Side-chain replacements in a minibinder against a bacterial SCP domain

The target was an SCP domain-containing protein, or possibly one domain of it, from Betaproteobacteria bacterium HGW-Betaproteobacteria-16.

Target sequence: MKLLSNRRTALFSALAASALLTACGGGGGGGDAAPSSPVLGQNGSVDVNTVAMDAGQTCNIARFPQEMLAHINAVRAAGQNCGGTQMAPAGPLTWNSLITQAAAKHSVDMASNNFYSHTGTDGGGVFDRFAAVGYKHNDAGEILLAGTTKVPTAMNSFLGSPSHCTYLMRPDFKEVGAACVSNGASQFKHYLTVNFGG

The starting minibinder, 78 residues long: MKIPEDLTVEKISDNQYAVKYRGNEVVITSPNGTAEIKSYNEKTKIATVAIKLPDGSEVDFYFALDDDGEIELLPPDI

Modelled complex:
């Protein structure tokens, strides 16, 4: 009850200064930690053109973060028919280094342990991996592919799958990260994880 | 739907099948059955090879084909 908002100790709402500062924070207190738009340098948001990734986390694909982001954003800008559901053009995603770390952990897990699943060997999913890297988010998405190191081939495969296509097109996602790890001894050889946050 | 002319599947043993495309090959392992090229999606360039088992069930395998003649085994969607 904030009736005491009130006039009496409201005076005491010397509060005025403190409350204002709190109110500013509380204004963002839609409860969610993530901002409505990514801010470079905060929460892992980064200019993709400054990103360098270890070759072991890109399946040796040249310019992997730049190529992945460009292809994903081209798909989003065009709008897509995902398995009969028309998805309107969506805004561009921003690359995120924390999301990329979460994706890399999962690709390492799949490649090293020779399995293909959204569930890691620790029983965790994308939400657990986001929490582990400290990425603040309202929602998370994950799409997986294995077997190819060609970005156009991976995109074609995602677009041909209604569920993957829908995740690529979700307008509530604002950020993306991805990694690809290779193991020639594994069943599918190359394991791509793409994670979305918003 | 047009199956690529250069795509074939051959049973090579009771549990192995060779999927061939433009001089390249992937060997898949599946229980003893009858192999066929089930479909090809011209937009995604993904072919489906089915192994039909004696009990009437089938096991599907997915292959990305590219213009350079490469063939890559893909997992099912998850």
């Amino acid at each position: 009850m904030k009736l005491l908002s009130n006039r009496r100790t409201a005076l005491f709402s010397a509060l005025a200064a403190s409350a204002l500062l709190t109110a500013c924070g509380g204004g963002g207190g839609g409860g969610d930690a993530a901002p409505s738009s990514p801010v470079l340098g905060q929460n892992g948001s980064v200019d993709v053109n400054t990103v360098a990734m270890d070759a072991g986390q890109t399946c040796n694909i040249a310019r992997f973060p730049q190529e992945m982001l460009a292809h994903i954003n081209a798909v989003r800008a065009a709008g897509q028919n995902c398995g009969g559901t028309q998805m309107a053009p969506a805004g561009p995603l921003t690359w995120n280094s924390l999301i990329t770390q979460a994706a890399a952990k999962h690709s390492v897990d799949m490649a090293s342990n020779n399995f293909y699943s959204h569930t890691g060997t620790d029983g965790g999913g994308v939400f657990d991996r986001f929490a582990a890297v400290g990425y603040k988010h309202n929602d998370a998405g994950e799409i997986l592919l294995a077997g190819t190191t060609k970005v156009p081939t991976a995109m074609n495969s995602f677009l041909g799958s209604p569920s993957h296509c829908t995740y690529l097109m979700r307008p509530d996602f604002k950020e993306v990260g991805a990694a690809c790890v290779s193991n020639g001894a594994s069943q599918f050889k190359h394991y791509l994880t793409v994670n979305f946050g918003g | 739907m047009k199956i690529p002319e250069d795509l074939t599947v051959e049973k090579i043993s009771d549990n192995q099948y060779a999927v061939k495309y433009r001089g390249n090959e992937v060997v898949i392992t599946s229980p003893n059955g009858t192999a066929e090229i089930k479909s090809y999606n011209e937009k995604t360039k993904i072919a489906t090879v089915a192994i039909k088992l004696p009990d009437g069930s089938e096991v599907d395998f997915y292959f990305a084909l590219d213009d350079d003649g490469e063939i890559e085994l893909l997992p099912p969607d998850i």

The site on the target combined a strand running from Leu144 to Ala146, the following loop through Lys150, and a helical stretch including Thr153, Asn156 and Ser157. Tyr116, His118, Ser161, His164 and Phe188 also contributed to this surface. All structures and binding outcomes here were computer predictions, not measurements. Each step made replacements in the binder and compared the result with the running best, initially the starting design.

Step 1. The predicted effect of Pro75 to Leu on binding was severely detrimental. In the binder's terminal loop, the proline had nestled against the target's Tyr116, Ala146 and Phe188. With leucine, no reliable complex emerged. Both residues are nonpolar, so the longer, branched side chain may simply have lacked room.

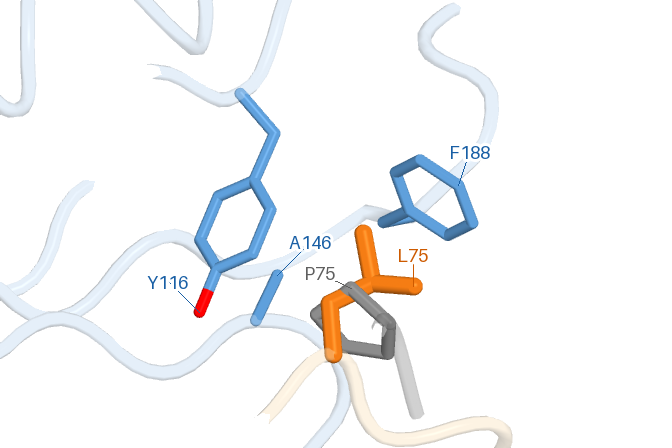
Pro75 to Leu beside the target's Tyr116, Ala146 and Phe188, with the old side chain in gray, the new one in orange and target residues in blue. The close-ups each come from a single predicted structure, whose polar contacts are dashed; the description keeps to bonds found in a majority of the models.

Step 2. For Asn41 to Asp, the computed binding was essentially unaltered. Neither residue at this position in the binder's fourth strand kept a contact with the target, so the added negative charge apparently had little to act on. The replacement was not kept.

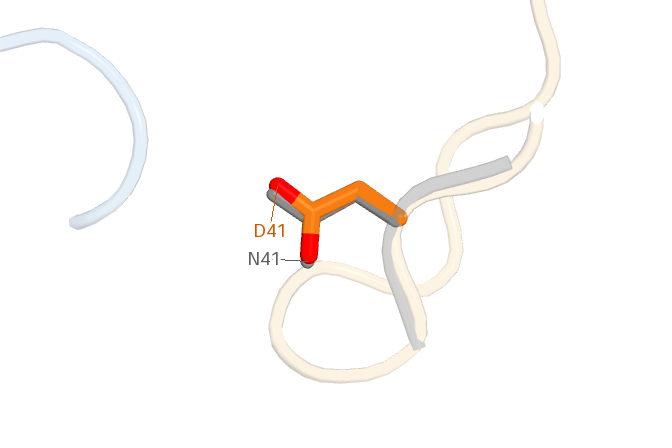
Asn41 to Asp, with no target residue near enough to be drawn.

Step 3. Predicted binding after Asp77 to Pro deteriorated. The aspartate, in the terminal loop, had hydrogen-bonded to the target's Ser161, whereas proline lay against Leu145, Phe158 and His164. Binder Glu72 gained contact with Lys150, and Pro76 and Ile78 formed backbone hydrogen bonds to Tyr116 and Leu144, respectively. However, binder Leu73 lost the target's Phe188, and Ile78 no longer rested against His118. The gains apparently did not repay the loss of these contacts and the polar link.

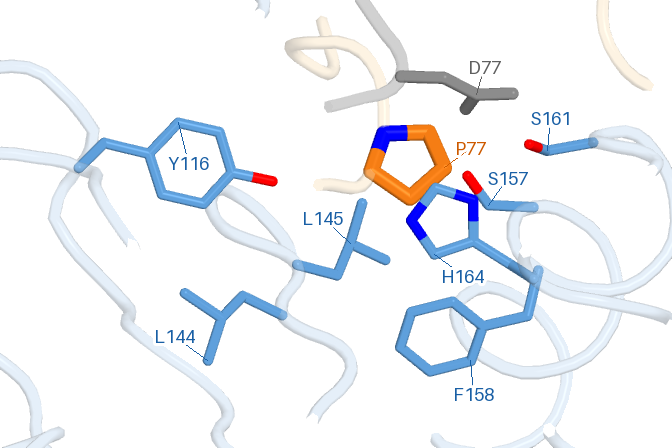
Asp77 to Pro, with the old binder laid onto the new pose, among the target's Tyr116, Leu144, Leu145, Ser157, Phe158, Ser161 and His164.

Step 4. Ile78 to Ser amounted to a major downgrade in modelled binding. The binder's last residue had leaned on the target's Tyr116, Ser117 and His118, while its backbone hydrogen-bonded to His118 and His164. The serine variant could not be placed with confidence. Serine retains the same backbone groups, which suggested that the nonpolar bulk of isoleucine helped anchor the tail.

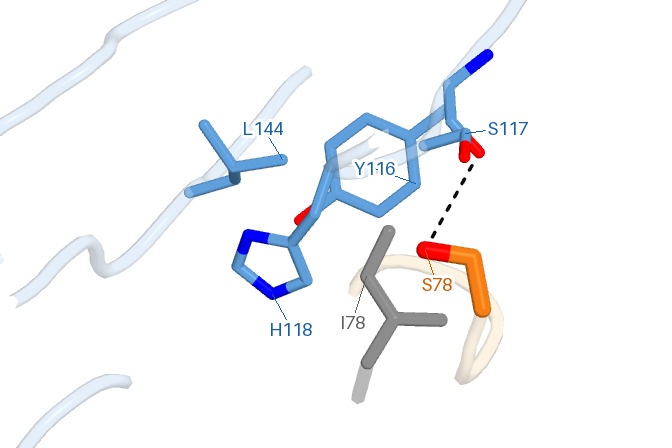
Ile78 to Ser beside the target's Tyr116, Ser117, His118 and Leu144.

Step 5. Against the running best, Asp66 to Trp was predicted to bind far worse. From the binder's sixth strand, the aspartate had formed a salt bridge with the target's Lys150. Tryptophan left the model without a dependable binding arrangement. The lost charge, the large ring, or both could have been responsible.

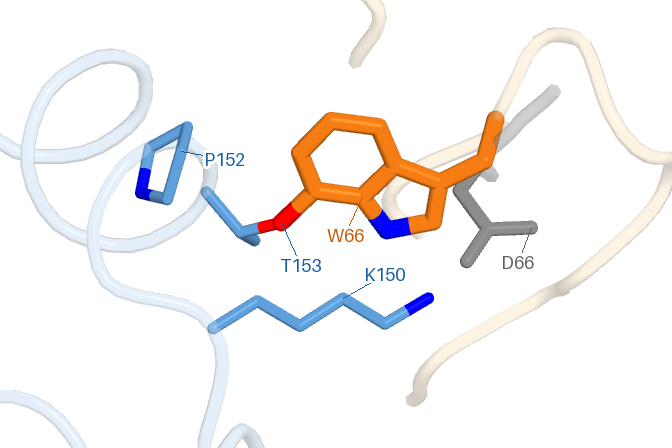
Asp66 to Trp near the target's Lys150, Pro152 and Thr153.

Step 6. The combined effect of Glu70 to Val, Leu73 to Gly and Pro75 to Ser on predicted binding was strongly detrimental. In the seventh strand, Glu70 had made another salt bridge to the target's Lys150 and Leu73 had touched Phe188, while Pro75 had met Tyr116, Ala146 and Phe188. No trustworthy complex was found. A charge and nonpolar surface were removed together, so no single replacement could be blamed.

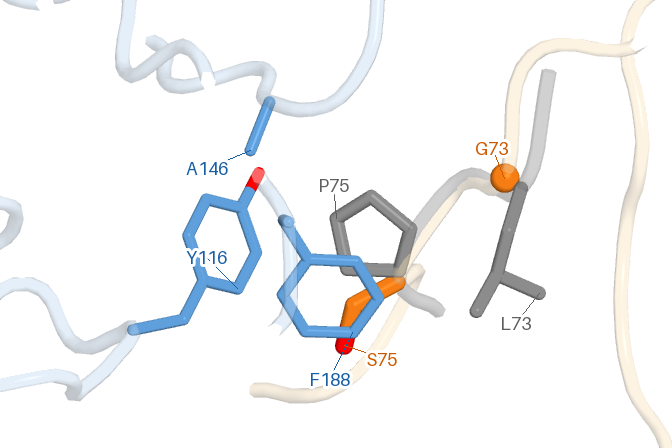
Pro75 to Ser and Leu73 to Gly, with the variant laid onto the earlier design's pose, near the target's Tyr116, Ala146 and Phe188.

Step 7. For Thr44 to Ser, the calculation gave tighter binding. This loop threonine had rested against the target's Asn156, whereas serine, a methyl group smaller, only grazed Asn156, Ser157 and Gly160. The binder shifted, and its Lys43 gained a hydrogen bond to the backbone of the target's Asn81. Trimming the side chain may have let the loop settle more favorably. This variant became the running best.

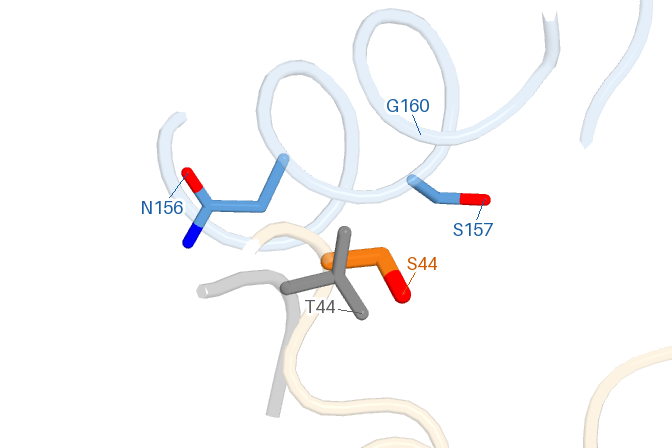
Thr44 to Ser beside the target's Asn156, Ser157 and Gly160.

Step 8. Modelled binding after Pro75 to Ala improved. Alanine preserved the contacts with the target's Tyr116, Ala146 and Phe188 and added a backbone-to-backbone hydrogen bond with Ala146. Binder Leu74 also reached Thr148, and Pro76 reached Phe188. Unlike proline, alanine has a backbone NH to donate. So does leucine, which fared badly in step 1, so the benefit probably required a small side chain as well. Ala75 joined Ser44 in the running best.

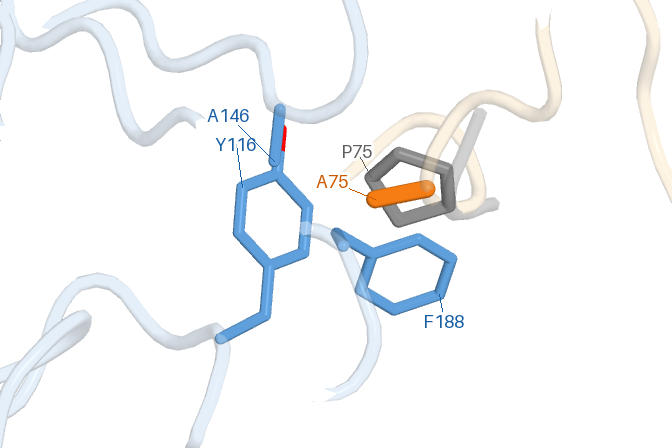
Pro75 to Ala beside the target's Tyr116, Ala146 and Phe188.

Step 9. Val9 to Ala counted as neutral for predicted binding. This position in the binder's first strand had no lasting contact with the target before or after, consistent with its size mattering little to the interface. Valine stayed.

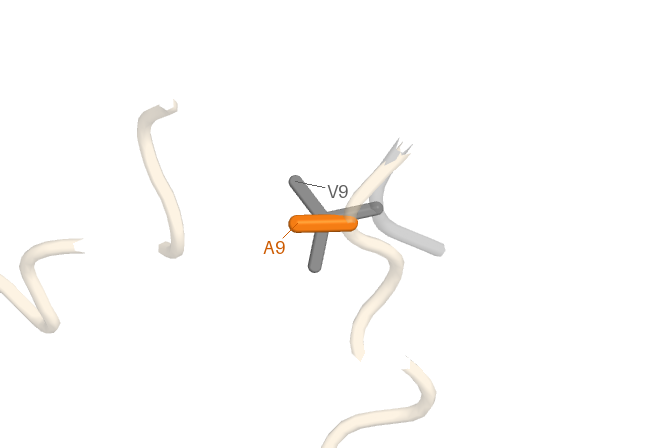
Val9 to Ala, with no target residue close enough to appear.

Step 10. Compared with the running best, Leu74 to Tyr came out far worse in predicted binding. The leucine, at the start of the terminal loop, had lain against the target's Gly147 and Thr148. With tyrosine, the binder found no convincing position. Glycine lets a partner come close to the backbone, and a rigid ring may have been too bulky for that approach.

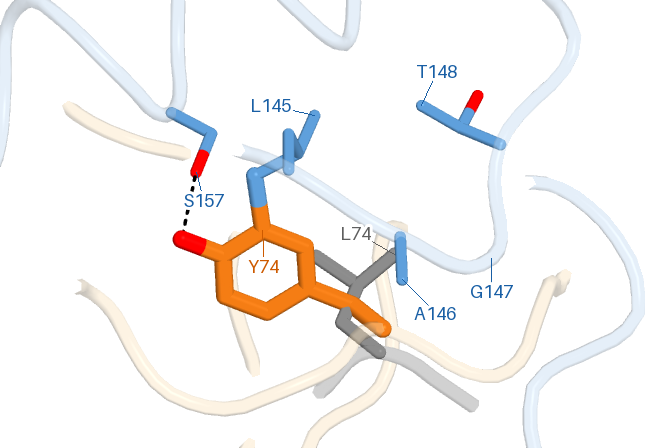
Leu74 to Tyr near the target's Leu145, Ala146, Gly147, Thr148 and Ser157.

Step 11. The computed effect of Ala64 to Glu on binding was highly unfavorable. The alanine, in the sixth strand, had only brushed the target's Thr153, and the glutamate variant yielded no credible complex. A light contact did not necessarily mean spare room, and the longer, charged side chain may have crowded the interface.

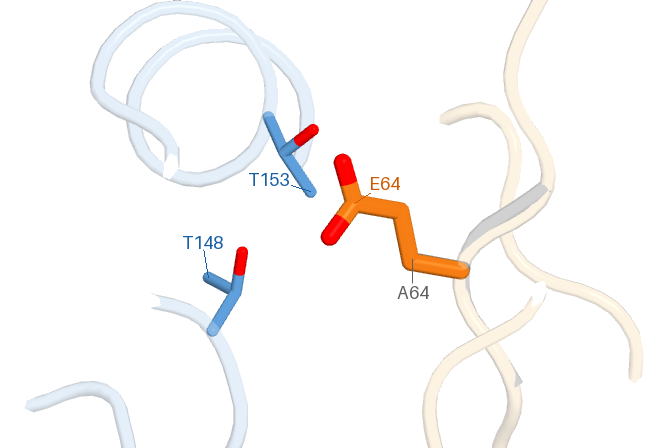
Ala64 to Glu, with the variant laid onto the earlier design's pose, near the target's Thr148 and Thr153.

Step 12. For Gln16 to Thr, Tyr62 to Phe and Asp77 to Asn together, computed binding was weaker. Positions 16 and 62, both in strands, made no persistent target contact in either design. Asp77 had by then been hydrogen-bonding to the target's Ser161 and His164, but asparagine merely touched His164. The binder shifted, and its Pro76 lost contact with Phe188. Losing the carboxylate was a plausible cause, in line with step 3, although the other replacements could have contributed.

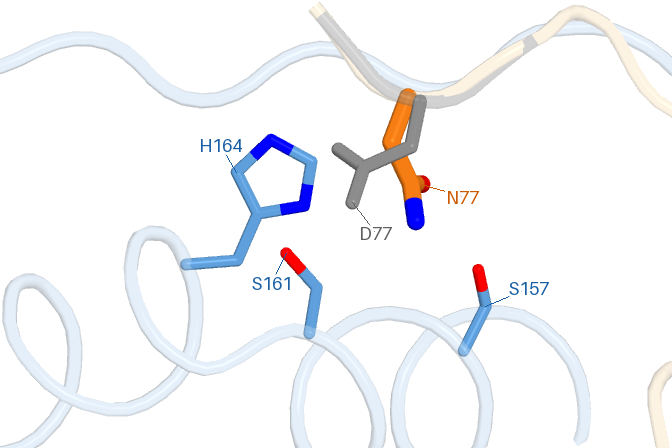
Asp77 to Asn beside the target's Ser157, Ser161 and His164.

Step 13. Predicted binding after Leu74 to Phe deteriorated sharply. Where leucine had fitted against the target's Gly147 and Thr148, phenylalanine left the complex poorly defined. Since it lacks tyrosine's hydroxyl, the ring itself seemed the likely problem here and in step 10.

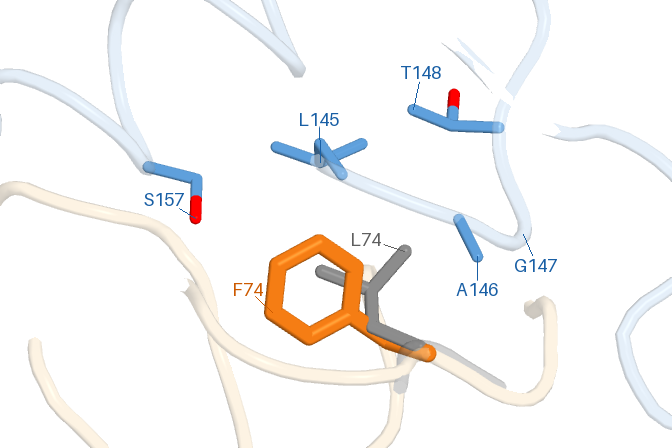
Leu74 to Phe near the target's Leu145, Ala146, Gly147, Thr148 and Ser157.

Step 14. Ala64 to Leu was a large downgrade in expected binding. Alanine's faint contact with the target's Thr153 gave way to a model with no reliable placement. Charged and nonpolar replacements had now fared alike here, pointing to size as the probable limit.

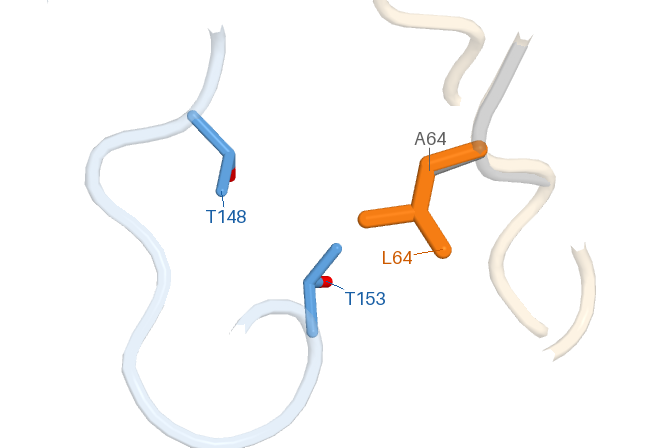
Ala64 to Leu, with the variant laid onto the earlier design's pose, near the target's Thr148 and Thr153.

Step 15. Set against the running best, Ile28 to Val, Asp55 to Asn and Leu73 to Glu together were predicted to bind better. Position 28, in a strand, and position 55, in a loop, had no regular target contact before or after. Glu73 met the target's Phe188 as leucine had, perhaps through the nonpolar part of its side chain. The contacts did not explain the gain, and no replacement could be credited alone. All three were kept.

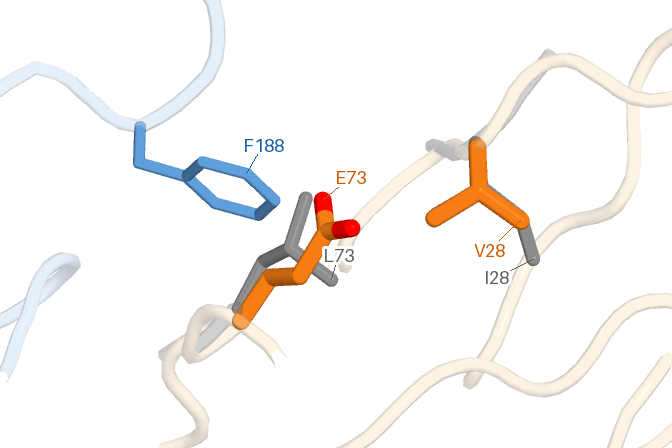
Leu73 to Glu and Ile28 to Val, with the target's Phe188.

That variant was the best overall, carrying Val28, Ser44, Asn55, Glu73 and Ala75. Its interface was modelled with confidence, and its predicted binding was far better than that of the starting design.

Final sequence: MKIPEDLTVEKISDNQYAVKYRGNEVVVTSPNGTAEIKSYNEKSKIATVAIKLPNGSEVDFYFALDDDGEIEELAPDI

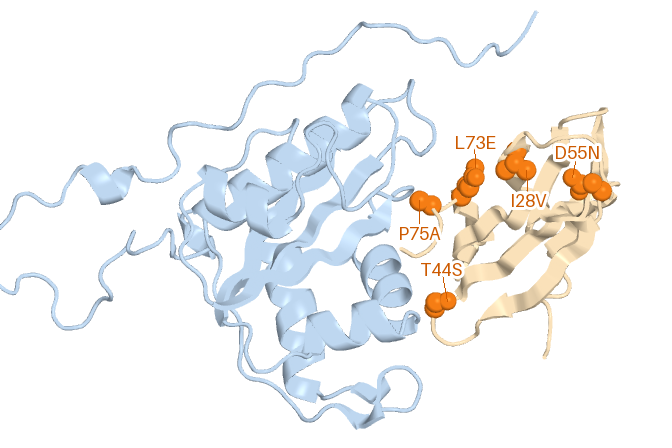
The whole final complex, with the target in pale blue, the binder in pale orange and side chains that differ from the start as orange spheres.

For this target, the predictions favored a closely fitting binder tail: leucine at 74 against Gly147 and Thr148, a small residue at 75 able to hydrogen-bond with the Ala146 backbone, aspartate at 77 for Ser161 and His164, and nonpolar bulk at 78 against Tyr116, Ser117 and His118. The target's Phe188 was covered by binder positions 73, 75 and 76, with either leucine or glutamate accommodated at 73.

The favored design also surrounded the target's Lys150 with the acidic Asp66, Glu70 and Glu72, although only Asp66 was replaced on its own. Along the target's helix, the predictions preferred small side chains at binder positions 44 and 64, with Ile46 against Ser157 and Lys43 reaching Asn81 and Leu159. They argued against aromatic rings at 74, bulky residues at 64, 66 or 75, a small polar residue at 78, and giving up the carboxylate at 77.